Designing a helical minibinder against a tetratricopeptide repeat protein

A binder at this site on a tetratricopeptide repeat protein from Triparma laevis had to cover a largely nonpolar helical surface while accommodating the acidic and hydroxyl groups around it. Burying hydrocarbon is generally favorable, but taking polar groups out of water is costly unless they find new partners. Structures and binding effects alike were computed with a structure prediction model, and none was measured.

The target sequence was MPPVVEKKARGKKKQKKMKKNDPKKLEILDACAALGAACKMVRDWDDVDVVTLGMLSSLGRSLRGNGEYEEATKVHERCLAGRMKVLREDHEDRLATLNNLGVVYDDLNNYEKALELNNIAIVYKCLKNYGKAEELYERALEGYEGPLGKDNKKTKDCAFNFKHCLKATGNEERLVALTTAYPWLNDDK

The starting binder, 67 residues forming two helices, was MSLKEVEKALKIAAELMEIVIELAKNTTSPESKRKLMKALAKLIDIYDELQKAYKEFEKEEGGKKEE

This is the structural model for those sequences.
């Protein structure tokens, strides 16, 4: 009987996180900080030509895809400033830069609004005003989902607290909707 | 840090290396070129470090099922 290949089954990943003081995590954090410094250096470099501006535009999109919204904003702003000097207002690359900035501004703004709403919701939850808290958690959750995604810790913590408030108010229809969108909430009670 | 997060960092590091090379091609200042070449050497080291981390995460994910 041939051995069953214990598949590298997709879905059975147990451990993706490193502990805070893990020496390997510290090395990766140092590498990421060095990438940040390199980003700043190339972003701030004087006398870039149109080819380099295209590369900065690509970098800005990659930074957004990695969740680095503040840095992506700065890179796109630099790209726009350079393109404004050499391209007409209606040039497709200049318009694309404006569109990229709009998307990243929306991500950053939505994140900042969600953070504020989440903090206020925590206060109402502590005061046992679960109706107010659930309203604010819902809005915060919507604001986190775009910029951070459903798997981010802030998004998950918000969803968990929202669930708590929905249970406290007996809002069963929304509780079902929430646990459908975030199935892991059913696993942890 | 996840495998996908390390993969994205590798992409950003590669893009930064290409930008530094382009800047070095365009500068006429020997001082600027030395600065850019030093930055490039550091980015190469960062890339190698992140590749090692990527391989470690791949091995850990493959081995975690036995625990």
């Amino acid at each position: 009987m041939p051995p069953v290949v214990e598949k590298k089954a997709r879905g059975k990943k147990k451990q993706k996180k490193m502990k805070k003081n893990d020496p390997k995590k510290l090395e990766i954090l140092d590498a990421c900080a060095a990438l940040g410094a390199a980003c700043k250096m190339v972003r701030d470099w004087d006398d870039v030509d149109v080819v380099t501006l295209g590369m900065l535009s690509s970098l800005g999109r990659s930074l957004r895809g990695n969740g680095e919204y503040e840095e992506a904003t700065k890179v796109h702003e630099r790209c726009l400033a350079g393109r404004m000097k050499v391209l007409r207002e209606d040039h497709e690359d200049r318009l694309a830069t404006l569109n990229n900035l709009g998307v990243v501004y929306d991500d950053l703004n939505n994140y900042e609004k969600a953070l504020e709403l989440n903090n206020i919701a925590i206060v109402y939850k502590c005061l046992k005003n679960y109706g107010k808290a659930e309203e604010l958690y819902e809005r915060a959750l919507e604001g986190y989902e775009g910029p951070l995604g459903k798997d981010n810790k802030k998004t998950k913590d918000c969803a968990f607290n929202f669930k708590h408030c929905l249970k406290a108010t007996g809002n069963e229809e929304r509780l079902v909707a929430l646990t459908t969108a975030y199935p892991w909430l059913n696993d942890d009670k | 840090m996840s495998l996908k997060e390390v993969e994205k960092a590798l992409k950003i590091a590669a893009e930064l290396m290409e930008i530094v090379i382009e800047l070095a091609k365009n500068t006429t200042s020997p001082e600027s070129k030395r600065k850019l070449m030093k930055a490039l050497a550091k980015l190469i080291d960062i890339y190698d470090e992140l590749q090692k981390a990527y391989k470690e995460f791949e091995k850990e994910e493959g081995g975690k099922k036995e625990e």

The first helix ran along target V42, M55, L59 and S62, and the second crossed target A31, L35, A38 and W45. Each round mutated the incumbent, the best design so far. All mutations below are in the binder, and the residues they contact are the target's.

Round 1 combined L16→V, V20→S and N26→Q. L16 had rested against target A38, C39, V42 and L59, V20 had grazed M41 and V42, and N26 had hydrogen-bonded to D49. The variant was far inferior by the score, and the model could not place it reliably. Shortening the central leucine may have left a cavity, although the other mutations could also have contributed.

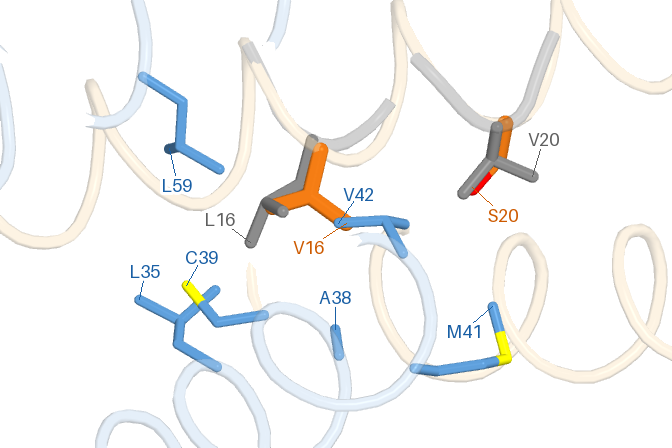
L16→V and V20→S on the incumbent's pose near target A38, V42 and L59, with old side chains gray, new ones orange and target residues blue. Throughout, dashed lines are the polar contacts of just the one model drawn; only those that persist from model to model count as bonds in the text.

Round 2 tried L16→I with L43→F and I46→L. On the second helix, L43 had touched target A38, and I46 had covered A31, A34 and L35. The set was computed to be strongly unfavorable and gave no dependable binding geometry. Every replacement was hydrophobic, suggesting that shape mattered as well as nonpolar character.

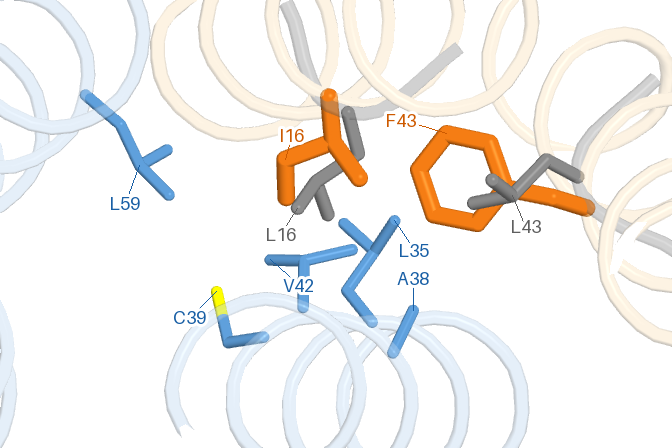
L16→I and L43→F on the incumbent's pose, beside target L35, A38 and L59.

Round 3 put hydroxyl groups at two of those nonpolar contacts, through L16→S and I46→T, and added S32→Q where serine had met target W45. By the model, binding became far less likely, and the arrangement was uncertain. Small polar residues probably covered this surface poorly.

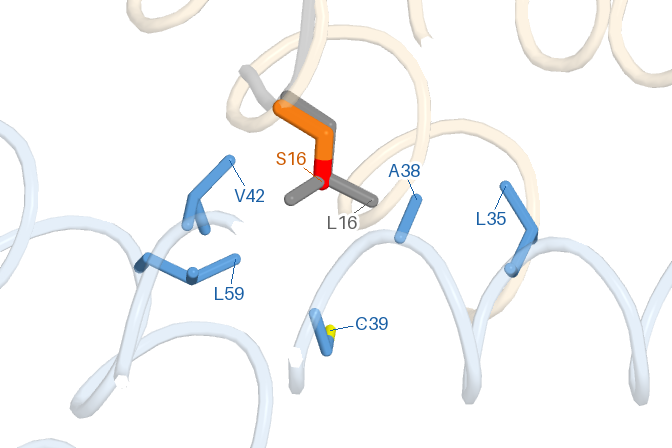
L16→S on the incumbent's pose, among target A38, C39, V42 and L59.

Round 4 introduced E22→Q, L23→R and E49→V. Binder E22 had lain against target V51 and M55, close to the negative charge of D49, and binder E49 had similarly faced target E27. L23 had touched V42 and W45. The result was superior by the score and became the incumbent. Q22 now hydrogen-bonded to target D49, R23 lay against W45 and bonded to the D46 backbone, and V49 contacted E27, I28 and A31. Relief of charge repulsion plausibly outweighed hydrogen bonds lost by binder K11 and E15, though no mutation was tested alone.

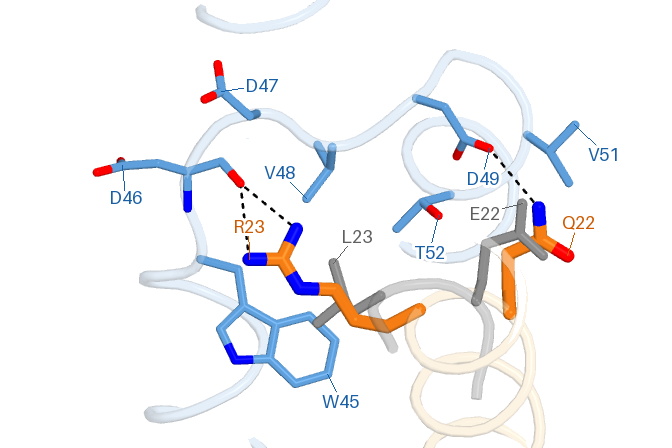
E22→Q and L23→R beside target W45, D46, D49 and V51.

Round 5 made K11→E, Q22→N and L50→A. K11 had only brushed target S62, Q22 had bonded to D49, and L50 had touched A31. The model judged this variant much less likely to bind and found no reliable placement. Asparagine may have been too short for the hydrogen bond, and alanine offered less nonpolar surface.

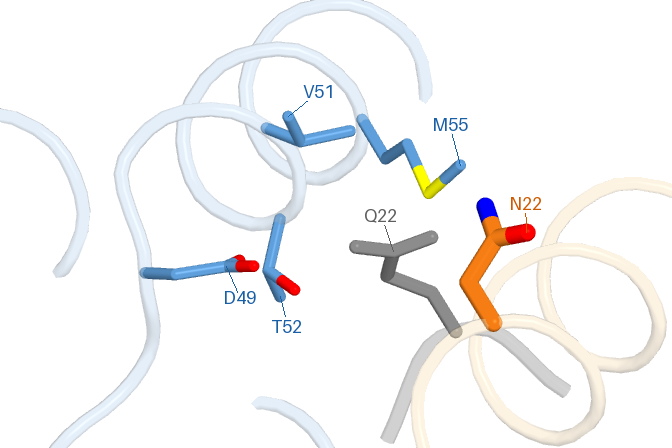
Q22→N on the incumbent's pose, near target D49, V51 and M55.

Round 6 paired M37→R, at a position without persistent target contact, with A39→L, where alanine had scarcely reached target M41. The pair was computed to be favorable and was carried forward. L39 reached both M41 and W45, while R37 still made no lasting contact. The larger side chain at 39 was the likelier cause, though binder E15 also regained its bond to the target L59 backbone.

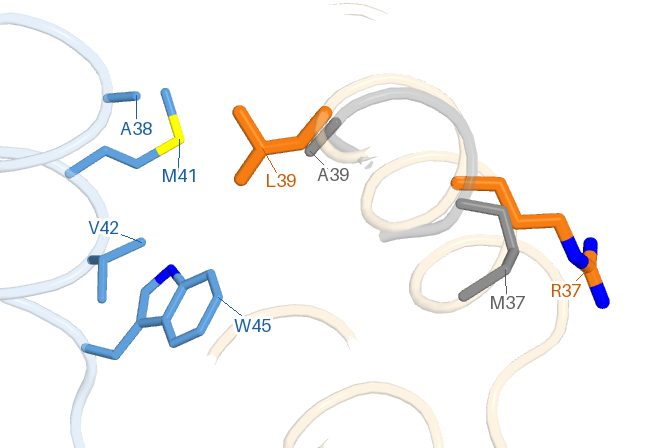
A39→L and M37→R, shown with target M41 and W45.

Round 7 tested K8→E, A13→V and E15→R. K8 had bonded to the target G65 backbone, A13 had touched L35, and E15 had bonded to S58, S62 and the L59 backbone. This design was inferior by the score. V13 still met L35, but E8 and R15 kept contact without those hydrogen bonds. Leaving charged groups unpartnered at the interface may have been costly.

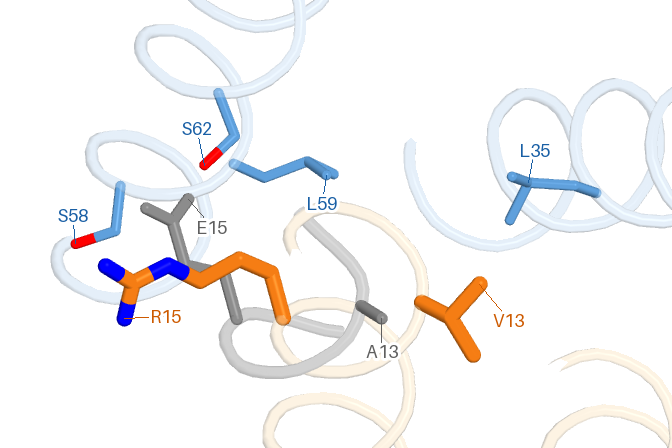
E15→R and A13→V near target L35, S58, L59 and S62.

Round 8 comprised L39→M, I46→R and V49→F. L39 had contacted target M41 and W45, I46 the patch of A31, A34 and L35, and V49 both E27 and A31. The computed effect was highly unfavorable. F49 added I28, but M39 exchanged W45 for A38, R46 retained only A31, and binder R23 lost its backbone bond. Arginine probably suited the nonpolar patch poorly.

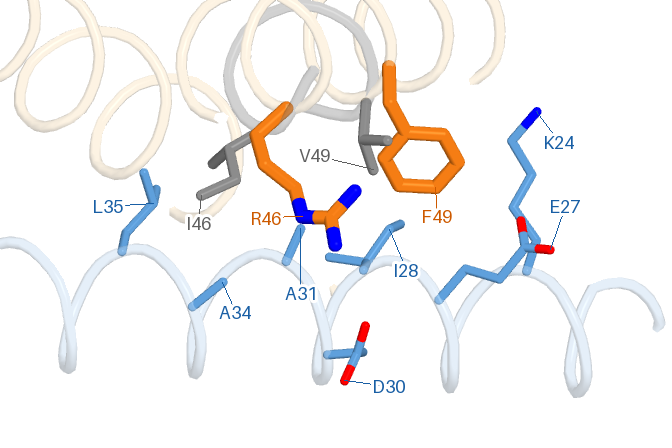
V49→F and I46→R facing target E27, I28, A31 and L35.

Round 9 brought E5→S, K8→N and G63→A. E5 had grazed target N66, K8 had contacted G65 and N66, and binder G63 had no regular partner. The score was essentially unchanged, so the incumbent stayed. N8 hydrogen-bonded to N66 instead of G65, perhaps an even trade, while S5 and A63 remained peripheral.

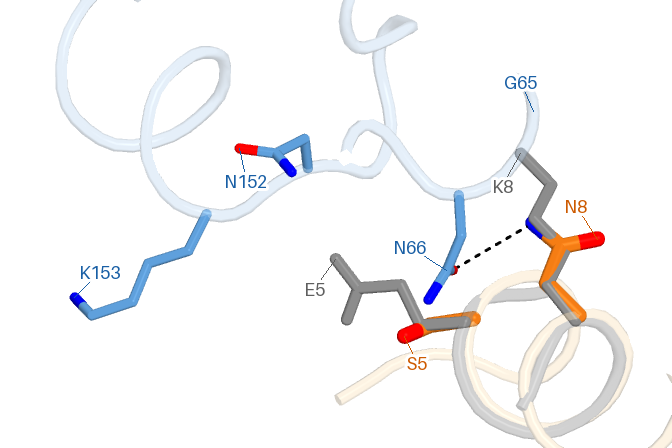
K8→N and E5→S near target G65 and N66.

Round 10 joined A9→F, R23→D and V49→L. A9 had lightly touched target L35, R23 had engaged W45 and D46, and V49 had met E27 and A31. Binding was far less likely by the model, which settled on no clear arrangement. Aspartate beside the target's acidic loop could have been repelled, though the added bulk elsewhere was also suspect.

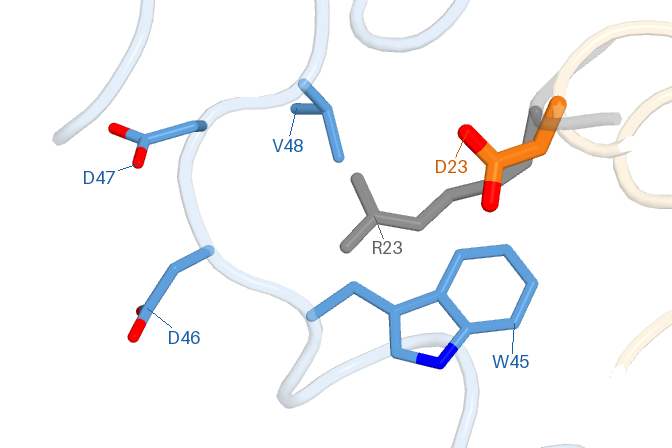
R23→D on the incumbent's pose, beside target W45, D46 and D47.

In round 11, the mutations were E18→I, I19→Y and K64→Y. E18 had skimmed target M55, I19 had sat among V42, W45, M55 and L59, and K64 had made no stable contact. The variant proved greatly inferior by the score and could not be positioned with confidence. Tyrosine may have been too large for the space around position 19.

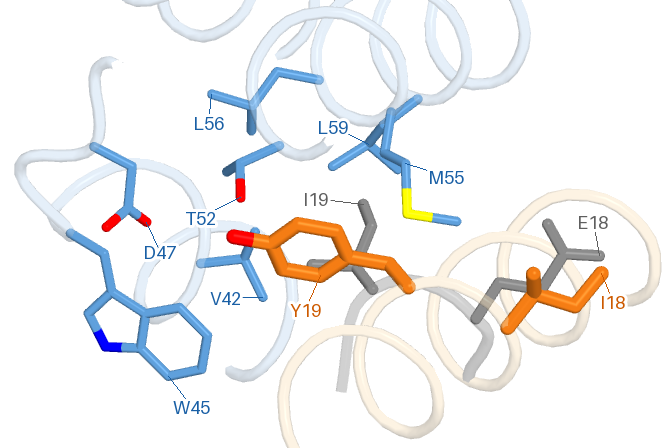
I19→Y and E18→I near target V42, W45, M55 and L59.

Round 12 applied V20→N, I46→R and L50→F. V20 had touched target W45, while I46 and L50 had both met A31. These changes were computed to be very unfavorable, leaving the complex poorly defined. As in round 8, a charge on the nonpolar patch was a plausible cause.

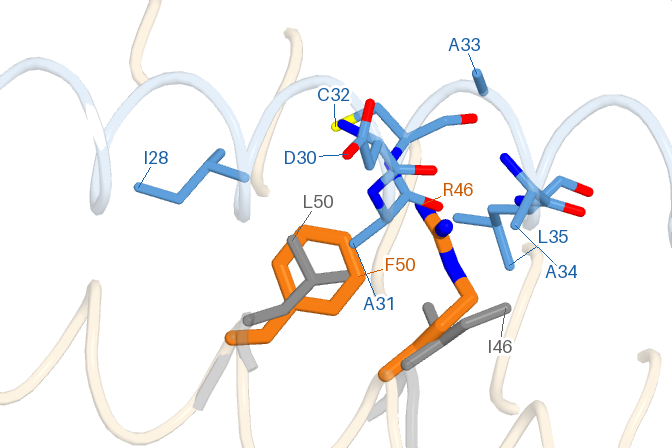
L50→F and I46→R on the incumbent's pose, near target A31, A34 and L35.

Round 13 used S2→A, L43→R and I46→A. S2 had no consistent partner, L43 had brushed target L35 and A38, and I46 had covered its usual patch. The model rated binding much less likely and offered no trustworthy geometry. Alanine presumably left the patch underfilled, with arginine adding a charge nearby.

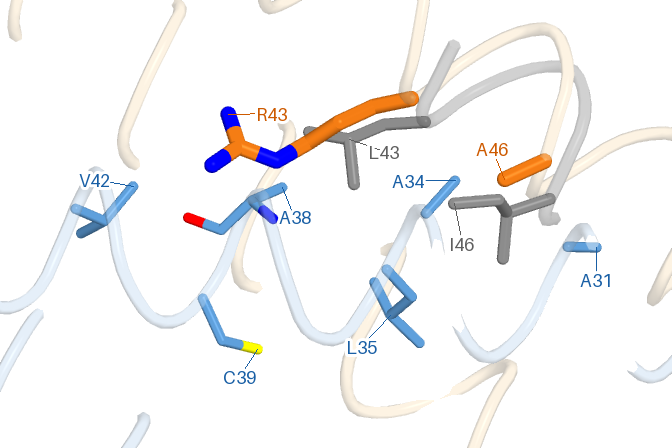
I46→A and L43→R facing target A31, A34, L35 and A38.

Round 14 examined E15→S, I19→M and L39→I. E15 had bonded to target S58, S62 and L59, while I19 and L39 had both included W45 among their contacts. By the score, the variant was inferior. S15 only grazed L59, M19 gained L56 but lost W45 and L59, and I39 kept only M41. Reduced coverage of the tryptophan and around position 15 may explain the decline.

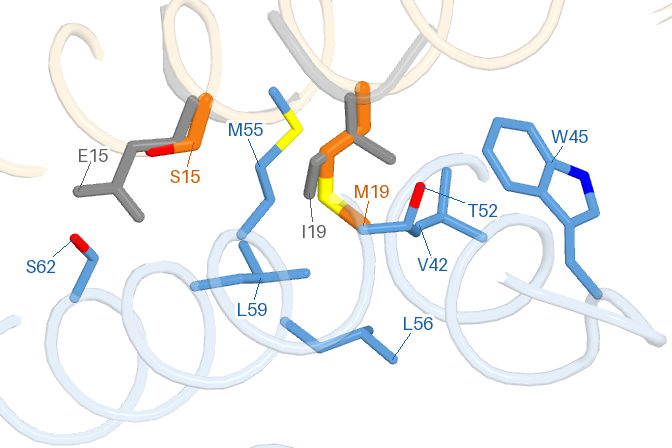
I19→M and E15→S among target W45, M55, L59 and S62.

Round 15 combined K8→N, A9→R and E15→I. K8 had bonded to the target G65 backbone, A9 had hardly reached L35, and E15 had held its hydrogen bonds around S58. This design was more likely to bind, by the model, and replaced the incumbent. N8 kept the G65 bond, R9 lay against C32 and L35, and I15 contacted M55, S58 and L59. Nonpolar coverage apparently compensated for glutamate's bonds, which the variants with arginine or serine at 15 had not managed, although R9 may share the credit.

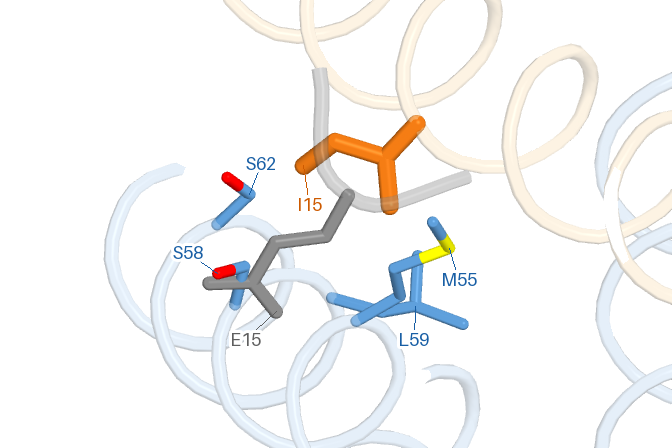
E15→I against target M55, S58, L59 and S62.

Round 16 tried M1→K and Q22→M. M1 had rested on target I28 and C32, and Q22 had bonded to D49. The pair was computed to be unfavorable. K1 made no sustained contact, and M22 kept V51 and M55 but lost the hydrogen bond. Either loss could have been responsible.

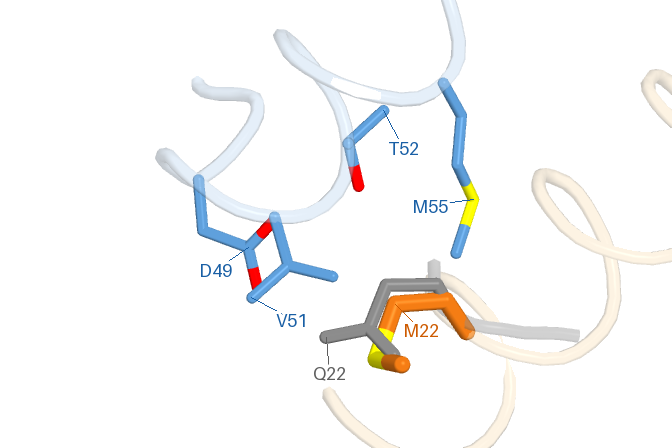
Q22→M near target D49, V51 and M55.

The best design was therefore that of round 15, far superior to the start by the score and with a confidently predicted interface. It carried K8→N, A9→R, E15→I, E22→Q, L23→R, M37→R, A39→L and E49→V.

Its sequence was MSLKEVENRLKIAAILMEIVIQRAKNTTSPESKRKLRKLLAKLIDIYDVLQKAYKEFEKEEGGKKEE

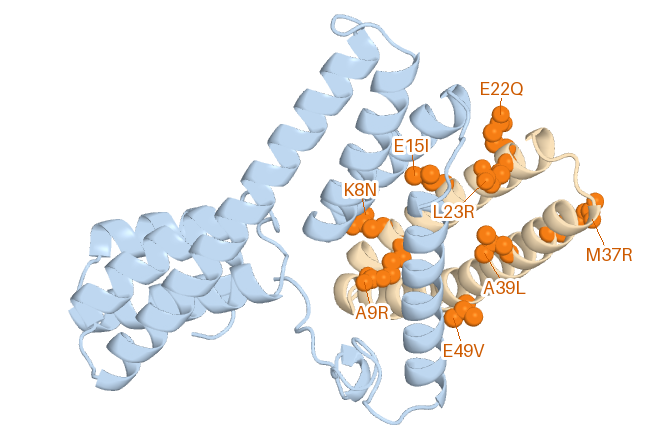
The final complex, with the target pale blue, the binder pale orange and side chains that differ from the start as orange spheres.

Because mutations came in groups, preferences at single positions remained inferences. The predictions favored an aliphatic center, with binder I12, I15, L16 and I19 along target V42, M55 and L59, L39 against M41 and W45, and I46 and V49 over the surface around A31. Every variant replacing L16 or I46 was far inferior by the score, even with an isomer. At the edges, the predictions favored glutamine at 22 to bond with target D49, arginine at 23 to reach the D46 backbone, and long side chains at 1 and 9 beside C32, with binder N8, N26 and E56 retaining polar links to target G65, D49 and K24. They disfavored acidic residues facing target E27 or the loop around D46 and D49, charged or small residues on the nonpolar patches, and aromatic bulk at position 19.